Tuning a minibinder against a DUF6575 protein

The starting design was a 76-residue minibinder with four helices, set against a DUF6575 domain-containing protein from Bacteroidota. Every structure and binding outcome here came from computation, not experiment.

Target sequence: MKIFLSVLETLIWHDIPQLFLAKDSVGGLYLGLAVEHTDEFPRYITVAISPARLHQLRSAQIDLYSVFAHPEMGTWLQITALEDDRAVAEPISGLDKLPDQWLPTPGEFIPPQPLLRPEAFEAVKVASIAKEAGMNPSLLRQYLSGAKRPSPEQVRRVQEALHSVARRLLEVRFV

Starting design: MRRRRTPLSETYRAVRRMSEEEREEFLRRVARRAAERGISLEDVKEVVERKARGLRIPFNEDLSIVIDLLEELVLE

Computed backbone of the complex, before any changes:
Amino acid sequence: MKIFLSVLETLIWHDIPQLFLAKDSVGGLYLGLAVEHTDEFPRYITVAISPARLHQLRSAQIDLYSVFAHPEMGTWLQITALEDDRAVAEPISGLDKLPDQWLPTPGEFIPPQPLLRPEAFEAVKVASIAKEAGMNPSLLRQYLSGAKRPSPEQVRRVQEALHSVARRLLEVRFV
Amino acid sequence: MRRRRTPLSETYRAVRRMSEEEREEFLRRVARRAAERGISLEDVKEVVERKARGLRIPFNEDLSIVIDLLEELVLE
């Protein structure tokens, strides 16, 4: 049976959206985890989740393994269609456990997801900040456009580059 | 149409297209950069192998840095 989902939020983005939160037509909540890449779109394994368990996950009281190894409600779903914020999910029949390569490792939590703000760059050239950070300018432009999301380390590198430029600007003197 | 497609991993697509020789050279380039960050060769090999096979990579600080390096190097 098909379940039609609206994506509410991407909870982990690194390389591609890795973990998303979605709802069905009656407000039921679902988490989808990218477990494989394919030629058409990532394979997502999806579970229904209660608001209480979602809160526990987001506050690091439980890990991703606990959520995906043993679905709280029903069974594993696979995403069979995905476009923008809309997804279609269908049950995976006959599955007693997820393959090891799809399962999160015990102790995997949602990592910090800092975001770059494009407006922070209105007074500086992107290429200059990329050079200061030791980063490819094209990659930084992809981060700022939303085509890719930076890791926490990449955000830190960009932030330090902005601060470095700011410190030099504060030292400017005209005599 | 304004609708965005599902994003595909550029790192997966790049690594998948590599010949064995190209992947071996790429692995050496990644490993050299990763060693400067204190990342083991084993972690580099794991990430590159998983990318080549399209498998998920655990959310781990060291492995995440390797993924960052892949993103940078495939743009070169």
């Amino acid at each position: 049976m098909k379940i039609f989902l609206s994506v509410l939020e991407t909870l982990i983005w690194h390389d591609i959206p890795q973990l998303f939160l979605a709802k069905d037509s009656v407000g039921g909540l679902y988490l989808g985890l990218a477990v494989e890449h394919t030629d058409e779109f990532p394979r997502y394994i999806t579970v229904a989740i209660s608001p209480a368990r979602l809160h526990q996950l987001r506050s690091a009281q439980i890990d991703l393994y606990s959520v995906f190894a043993h679905p709280e409600m029903g069974t594993w779903l696979q995403i069979t269609a995905l476009e923008d914020d809309r997804a279609v999910a269908e049950p995976i029949s006959g599955l007693d456990k997820l393959p090891d390569q799809w399962l999160p490792t015990p102790g995997e939590f949602i990592p910090p997801q800092p975001l770059l703000r494009p407006e922070a760059f209105e007074a500086v050239k992107v290429a200059s900040i990329a050079k200061e950070a030791g980063m490819n300018p094209s990659l930084l432009r992809q981060y700022l456009s939303g085509a890719k999301r930076p890791s926490p380390e990449q955000v830190r590198r960009v932030q330090e580059a902005l601060h470095s430029v700011a410190r030099r600007l504060l030292e400017v003197r005209f005599v | 149409m304004r609708r965005r497609r599902t994003p595909l991993s550029e790192t997966y697509r790049a690594v998948r297209r590599m010949s064995e020789e190209e992947r071996e050279e790429f692995l050496r380039r990644v490993a050299r950069r990763a060693a400067e960050r204190g990342i083991s060769l084993e972690d580099v090999k794991e990430v590159v192998e998983r990318k080549a096979r399209g498998l998920r990579i655990p959310f781990n600080e060291d492995l995440s840095i390797v993924i960052d390096l892949l993103e940078e190097l495939v743009l070169e």

In the binder loop between helices 3 and 4, Gly54 and Arg56 made backbone hydrogen bonds to target His37 and Val35, respectively. Arg56 also formed a salt bridge with target Glu108, while Phe59 nestled among target Ile12, Gln18, Leu33 and Leu64. Binder Ser9, Thr11 and Lys51 converged on target Asp15, and helix 4 lay across target His14. Each variant was made from the template, meaning the best design up to that point.

1. R3L+E10D+R56F scored far below the starting design. No reliable pose emerged, so only the old contacts offer clues. Binder Arg3 had been peripheral, and E10D preserved the charge facing target Lys148. R56F is the likeliest cause: phenylalanine might lie against target Val35 and Trp102, but cannot replace the salt bridge to Glu108.

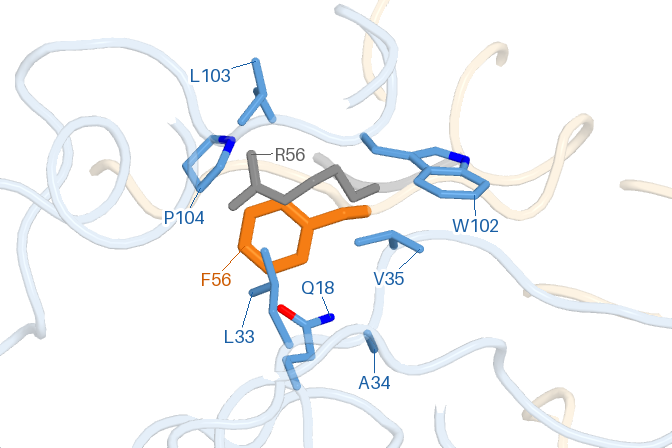
R56F near target Val35 and Trp102, with the old side chain gray, the new one orange and target residues blue. Only one of the repeated predictions is pictured each time, with dashes for its possible hydrogen bonds; the text follows the consensus of the predictions, so the two can differ.

2. With T6D+F59E+L75V, computed binding went down sharply. The binder could not be placed with confidence. Its Thr6 and Leu75 had rested on target Phe41 and Leu139, but putting a carboxylate into the largely hydrophobic site of Phe59 was plausibly the costliest change.

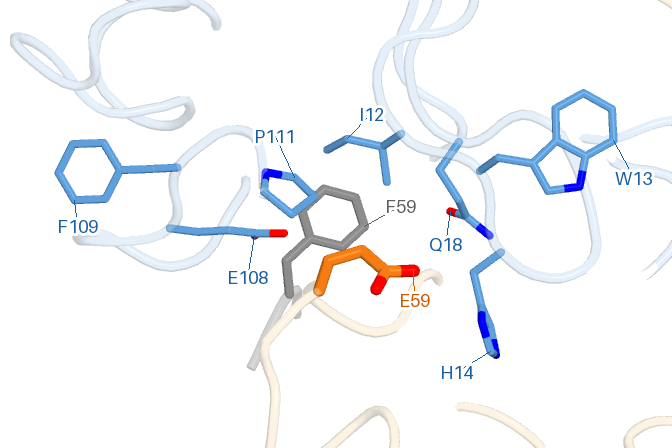
F59E beside target Ile12, Gln18 and Pro111.

3. L8I+L55I+L75G scored above the starting design and became the template. In the binder's loops, position 8 moved from target Phe41 to Glu40, and Ile55 settled against target Gln101, which leucine had only grazed. Gly75 gave up helix 4's contact with target Leu139. Binder Pro7 and Arg16 also gained contacts, so better packing may explain the gain, although no mutation was isolated.

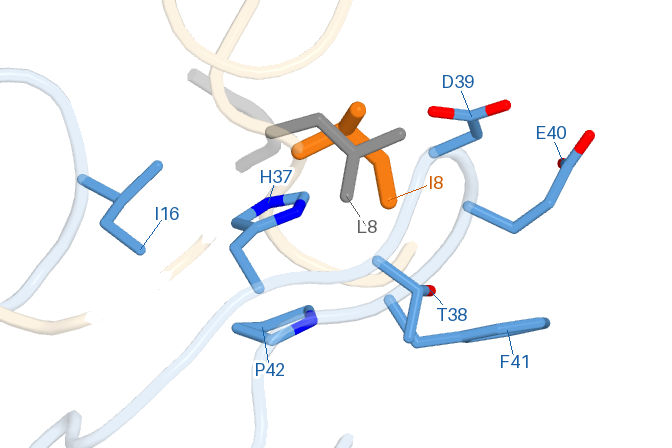
L8I near target Glu40 and Phe41.

4. Y12R+S64Y+I65E was expected to be a much weaker binder. In helix 1, Arg12 only brushed target His37, where tyrosine had packed. In helix 4, Tyr64 gained packing against target His14, while Glu65 lost touch with target Glu153, perhaps through charge repulsion. The pose shifted, and binder Ser9 and Thr11 each lost a hydrogen bond.

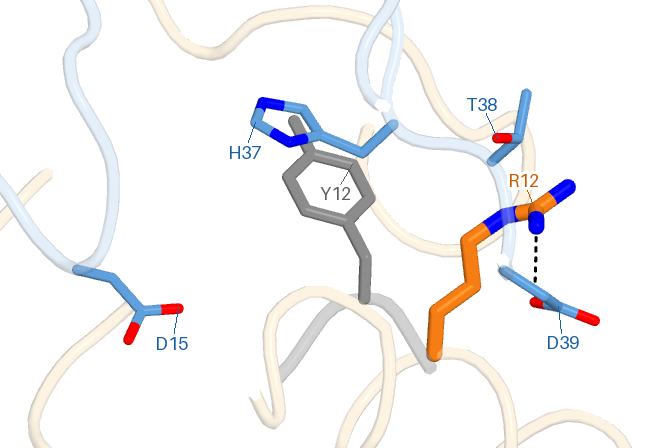
Y12R beside target His37, Thr38 and Asp39.

5. Computed binding went far down for S9T+Y12A+F59Y, and the pose became uncertain. On the binder, threonine added bulk where Ser9 had bonded to target Asp15, alanine removed the ring against target His37, and tyrosine brought a hydroxyl into the closely packed Phe59 site. Any of these could have hurt.

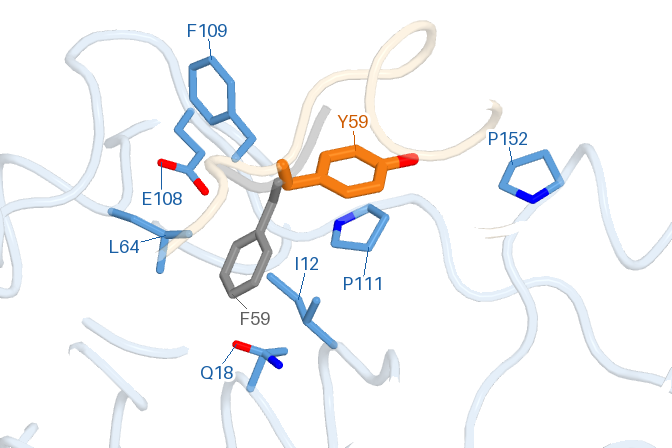
F59Y among target Ile12, Gln18, Leu64 and Pro111.

6. I55E+E61A+E71Q also scored far below the template, with no dependable pose. E71Q removed a binder charge close to target Asp15, which should have eased repulsion. Any benefit may have been outweighed by charging position 55, which had packed against target Gln101, and deleting Glu61's salt bridge to target Arg156.

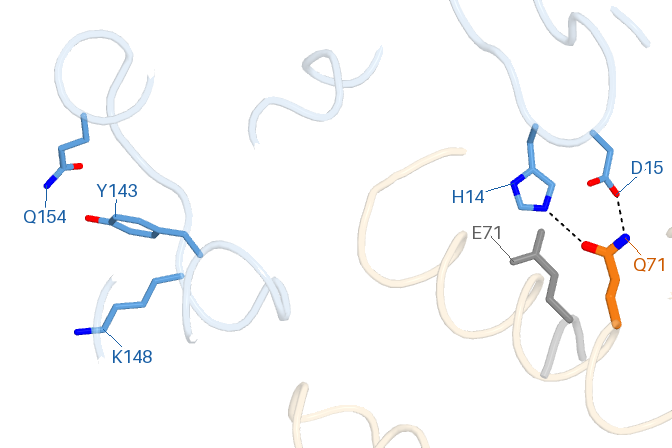
E71Q near target His14, Asp15 and Tyr143.

7. F59Y+E61Q+D68Y sent computed binding steeply down. Besides adding the hydroxyl at binder position 59, it neutralized the partner of target Arg156 and put a bulky ring where Asp68 had hydrogen-bonded to target His14 and Ser151. No trustworthy complex was predicted, and these effects could not be separated.

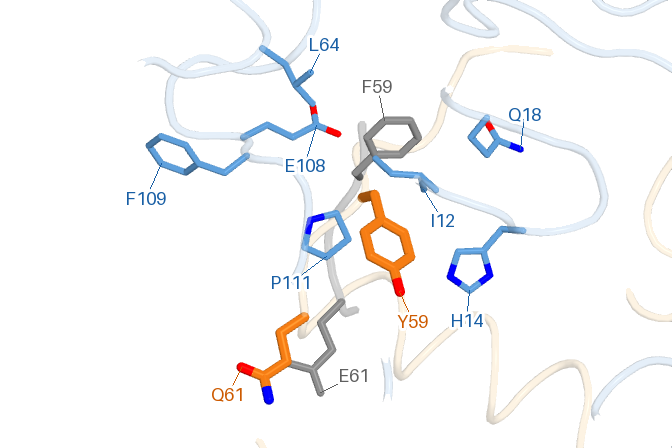
F59Y and E61Q near target Ile12, His14 and Glu108.

8. Y12F+R56D+F59Y was expected to be a far weaker binder. Its placement was again unresolved. Binder Phe12 retained a ring for target His37, so suspicion falls on the loop, where Tyr59 recurred and Asp56 reversed the charge facing target Glu108.

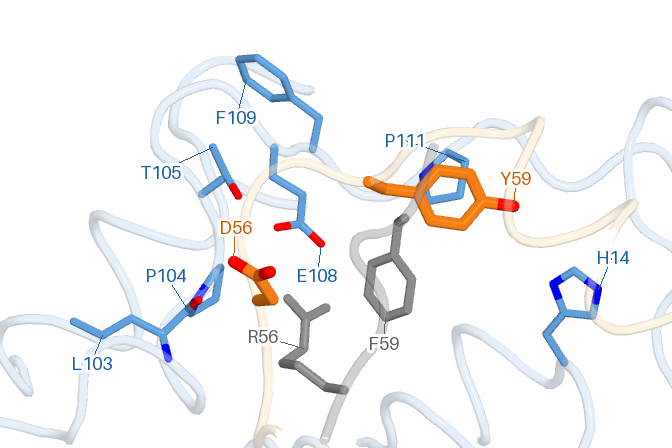
F59Y and R56D laid onto the template's pose, near target Pro104, Glu108 and Pro111.

9. R4K+I8Q+R13Y+I65N scored far below the template. Binder Lys4 made only glancing contacts, and Tyr13 kept arginine's hydrogen bond to the backbone of target Asp39. Swapping both isoleucines for polar amides loosened packing against target Glu40 and Glu153, and binder Arg37 lost its salt bridge to the latter. These losses probably outweighed a new contact between binder Thr6 and target Phe41.

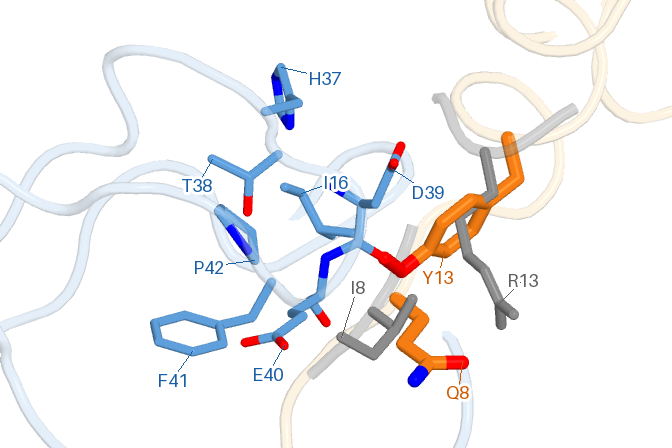
I8Q and R13Y beside target Asp39, Glu40 and Phe41.

10. With P7I+D62N+L63K+S64F, computed binding went up, and this variant became the template. Binder Ser64 had scarcely reached target His14, whereas Phe64 packed against it and against target Ile12 and Pro111, extending the nonpolar patch around binder Phe59. Ile7 kept contact with target Pro17 and exchanged Ile16 and Leu82 for Phe41. Binder positions 62 and 63 stayed off the interface. Phe64 is an appealing explanation, though it was not isolated, and a similar ring had not rescued variant 4.

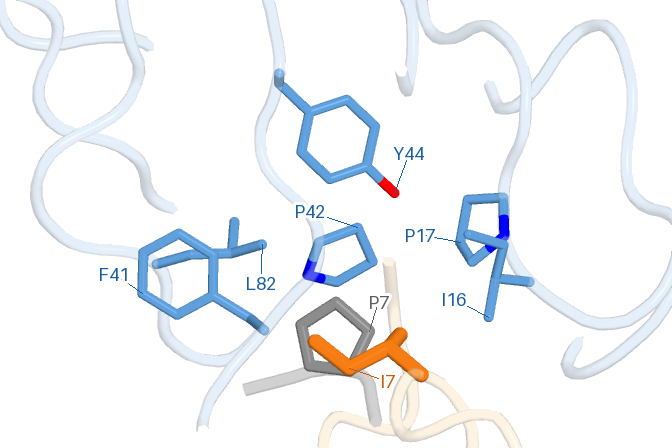
P7I near target Ile16, Pro17, Phe41 and Leu82.

11. R32E+K51L+I65E scored below the new template. In helix 3, Leu51 gave up lysine's salt bridge to target Asp15 and merely brushed target His37. Binder positions 32 and 65 had no lasting contacts before or after. The lost bridge may have mattered, but all three mutations also made the binder more negative against an acidic site.

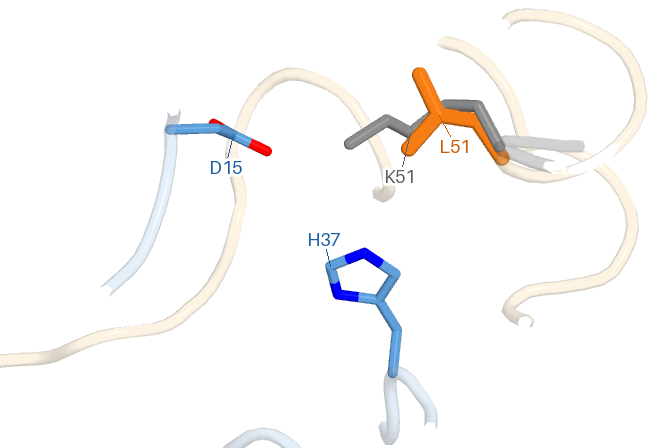
K51L beside target Asp15 and His37.

12. For Y12V+G54Y+F59S, computed binding went down heavily, and no convincing pose remained. Serine was too small to fill the site of binder Phe59, and valine removed the ring against target His37. Replacing Gly54 may also have strained the backbone that bonded to the same histidine.

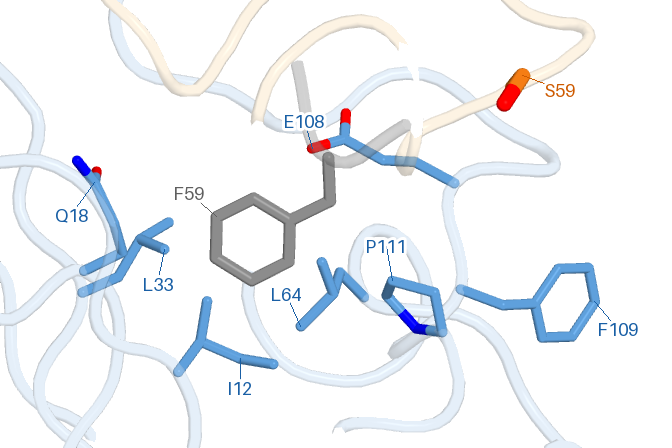
F59S laid onto the template's pose, among target Ile12, Leu33, Leu64 and Pro111.

13. R3K+Y12F+K51A+E72Y scored about level with the template, which was kept. Binder Phe12 still packed against target His37, suggesting that the hydroxyl was dispensable. Lys3 grazed target Phe41, and position 72 remained out of contact. As the pose shifted, binder positions 9, 11 and 51 lost their polar bonds to target Asp15, while Thr6, Ile8 and Arg16 gained contacts that may have compensated. The Lys51 bridge therefore did not appear essential.

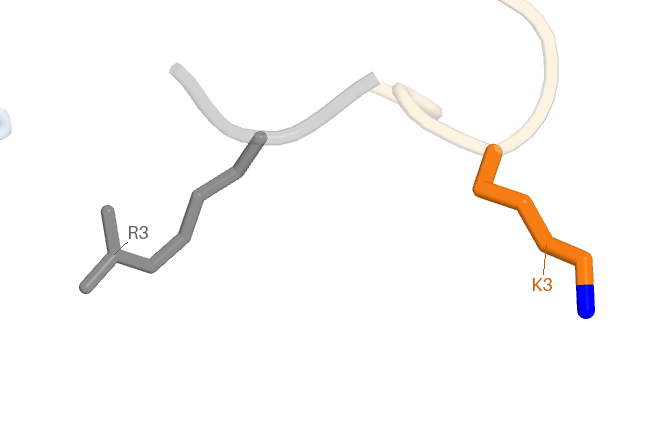
R3K with the old binder laid onto the new pose and no target residue close enough to draw.

14. R16K+I65E+G75E was expected to be a much weaker binder. Yet binder Lys16 and Glu75, at positions previously without steady contacts, formed salt bridges to target Asp39 and Lys148. Glu65 now pressed against target Glu153, and this meeting of like charges may have cost more than the exposed bridges returned.

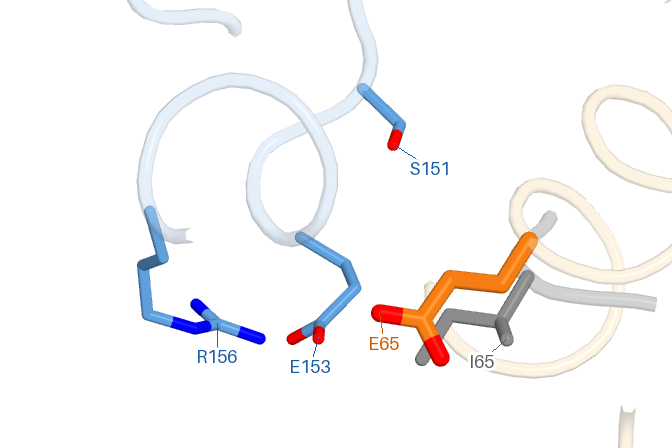
I65E near target Ser151, Glu153 and Arg156.

15. T6W+D68S+E71K+E72Q left computed binding essentially unchanged and was not carried forward. In a shifted pose, binder Trp6 covered target Phe41, Pro42, Tyr44, Ile79 and Leu82, whereas threonine had hardly touched the target. Ser68 kept the hydrogen bond to target His14, Lys71 removed the like charge beside target Asp15, and position 72 stayed clear. The contacts do not explain why no gain followed.

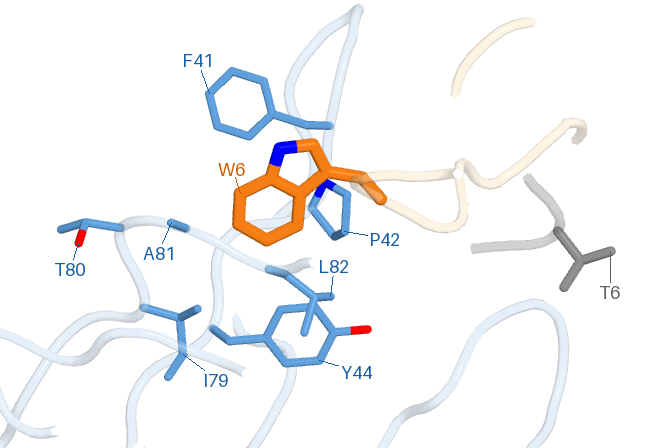
T6W with the old binder laid onto the new pose, near target Phe41, Tyr44, Ile79 and Leu82.

The best design overall was variant 10, which scored above the start and carried P7I+L8I+L55I+D62N+L63K+S64F+L75G.

Final design: MRRRRTIISETYRAVRRMSEEEREEFLRRVARRAAERGISLEDVKEVVERKARGIRIPFNENKFIVIDLLEELVGE

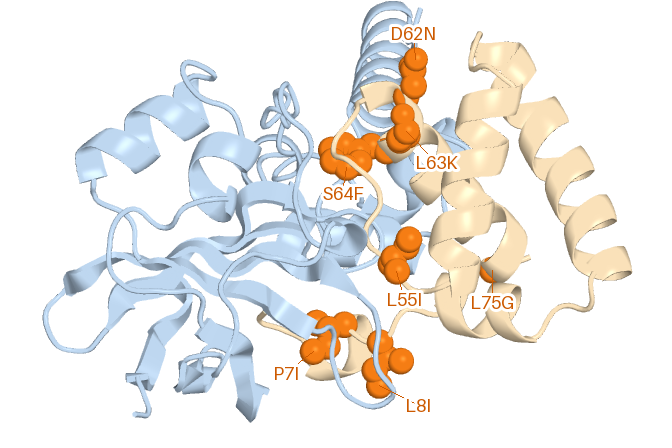
The final complex, with the target pale blue, the binder pale orange and side chains that differ from the start as orange spheres.

The predictions favor a binder anchored by the loop between helices 3 and 4: glycine at 54 pairing with the backbone of target His37, arginine at 56 reaching target Trp102 and Glu108, and phenylalanine at 59 filling the hydrophobic site around target Ile12. They also favor a second phenylalanine at 64 over target His14 and Pro111, an aromatic ring at 12 against target His37, and isoleucines at 7, 8 and 55. Binder Ile67 and a small hydrogen-bonding residue at 68 support the contact with target His14, while the polar bonds from Ser9, Thr11 and Lys51 to target Asp15 appear more negotiable.

Because mutations always came in groups, these preferences are inferences. The predictions argue most consistently against replacing binder Phe59, even with tyrosine, and against polar or acidic residues at 65, near target Glu153. Losing the positive charge at binder position 56 or the negative charge at 61 also accompanied large drops in computed binding.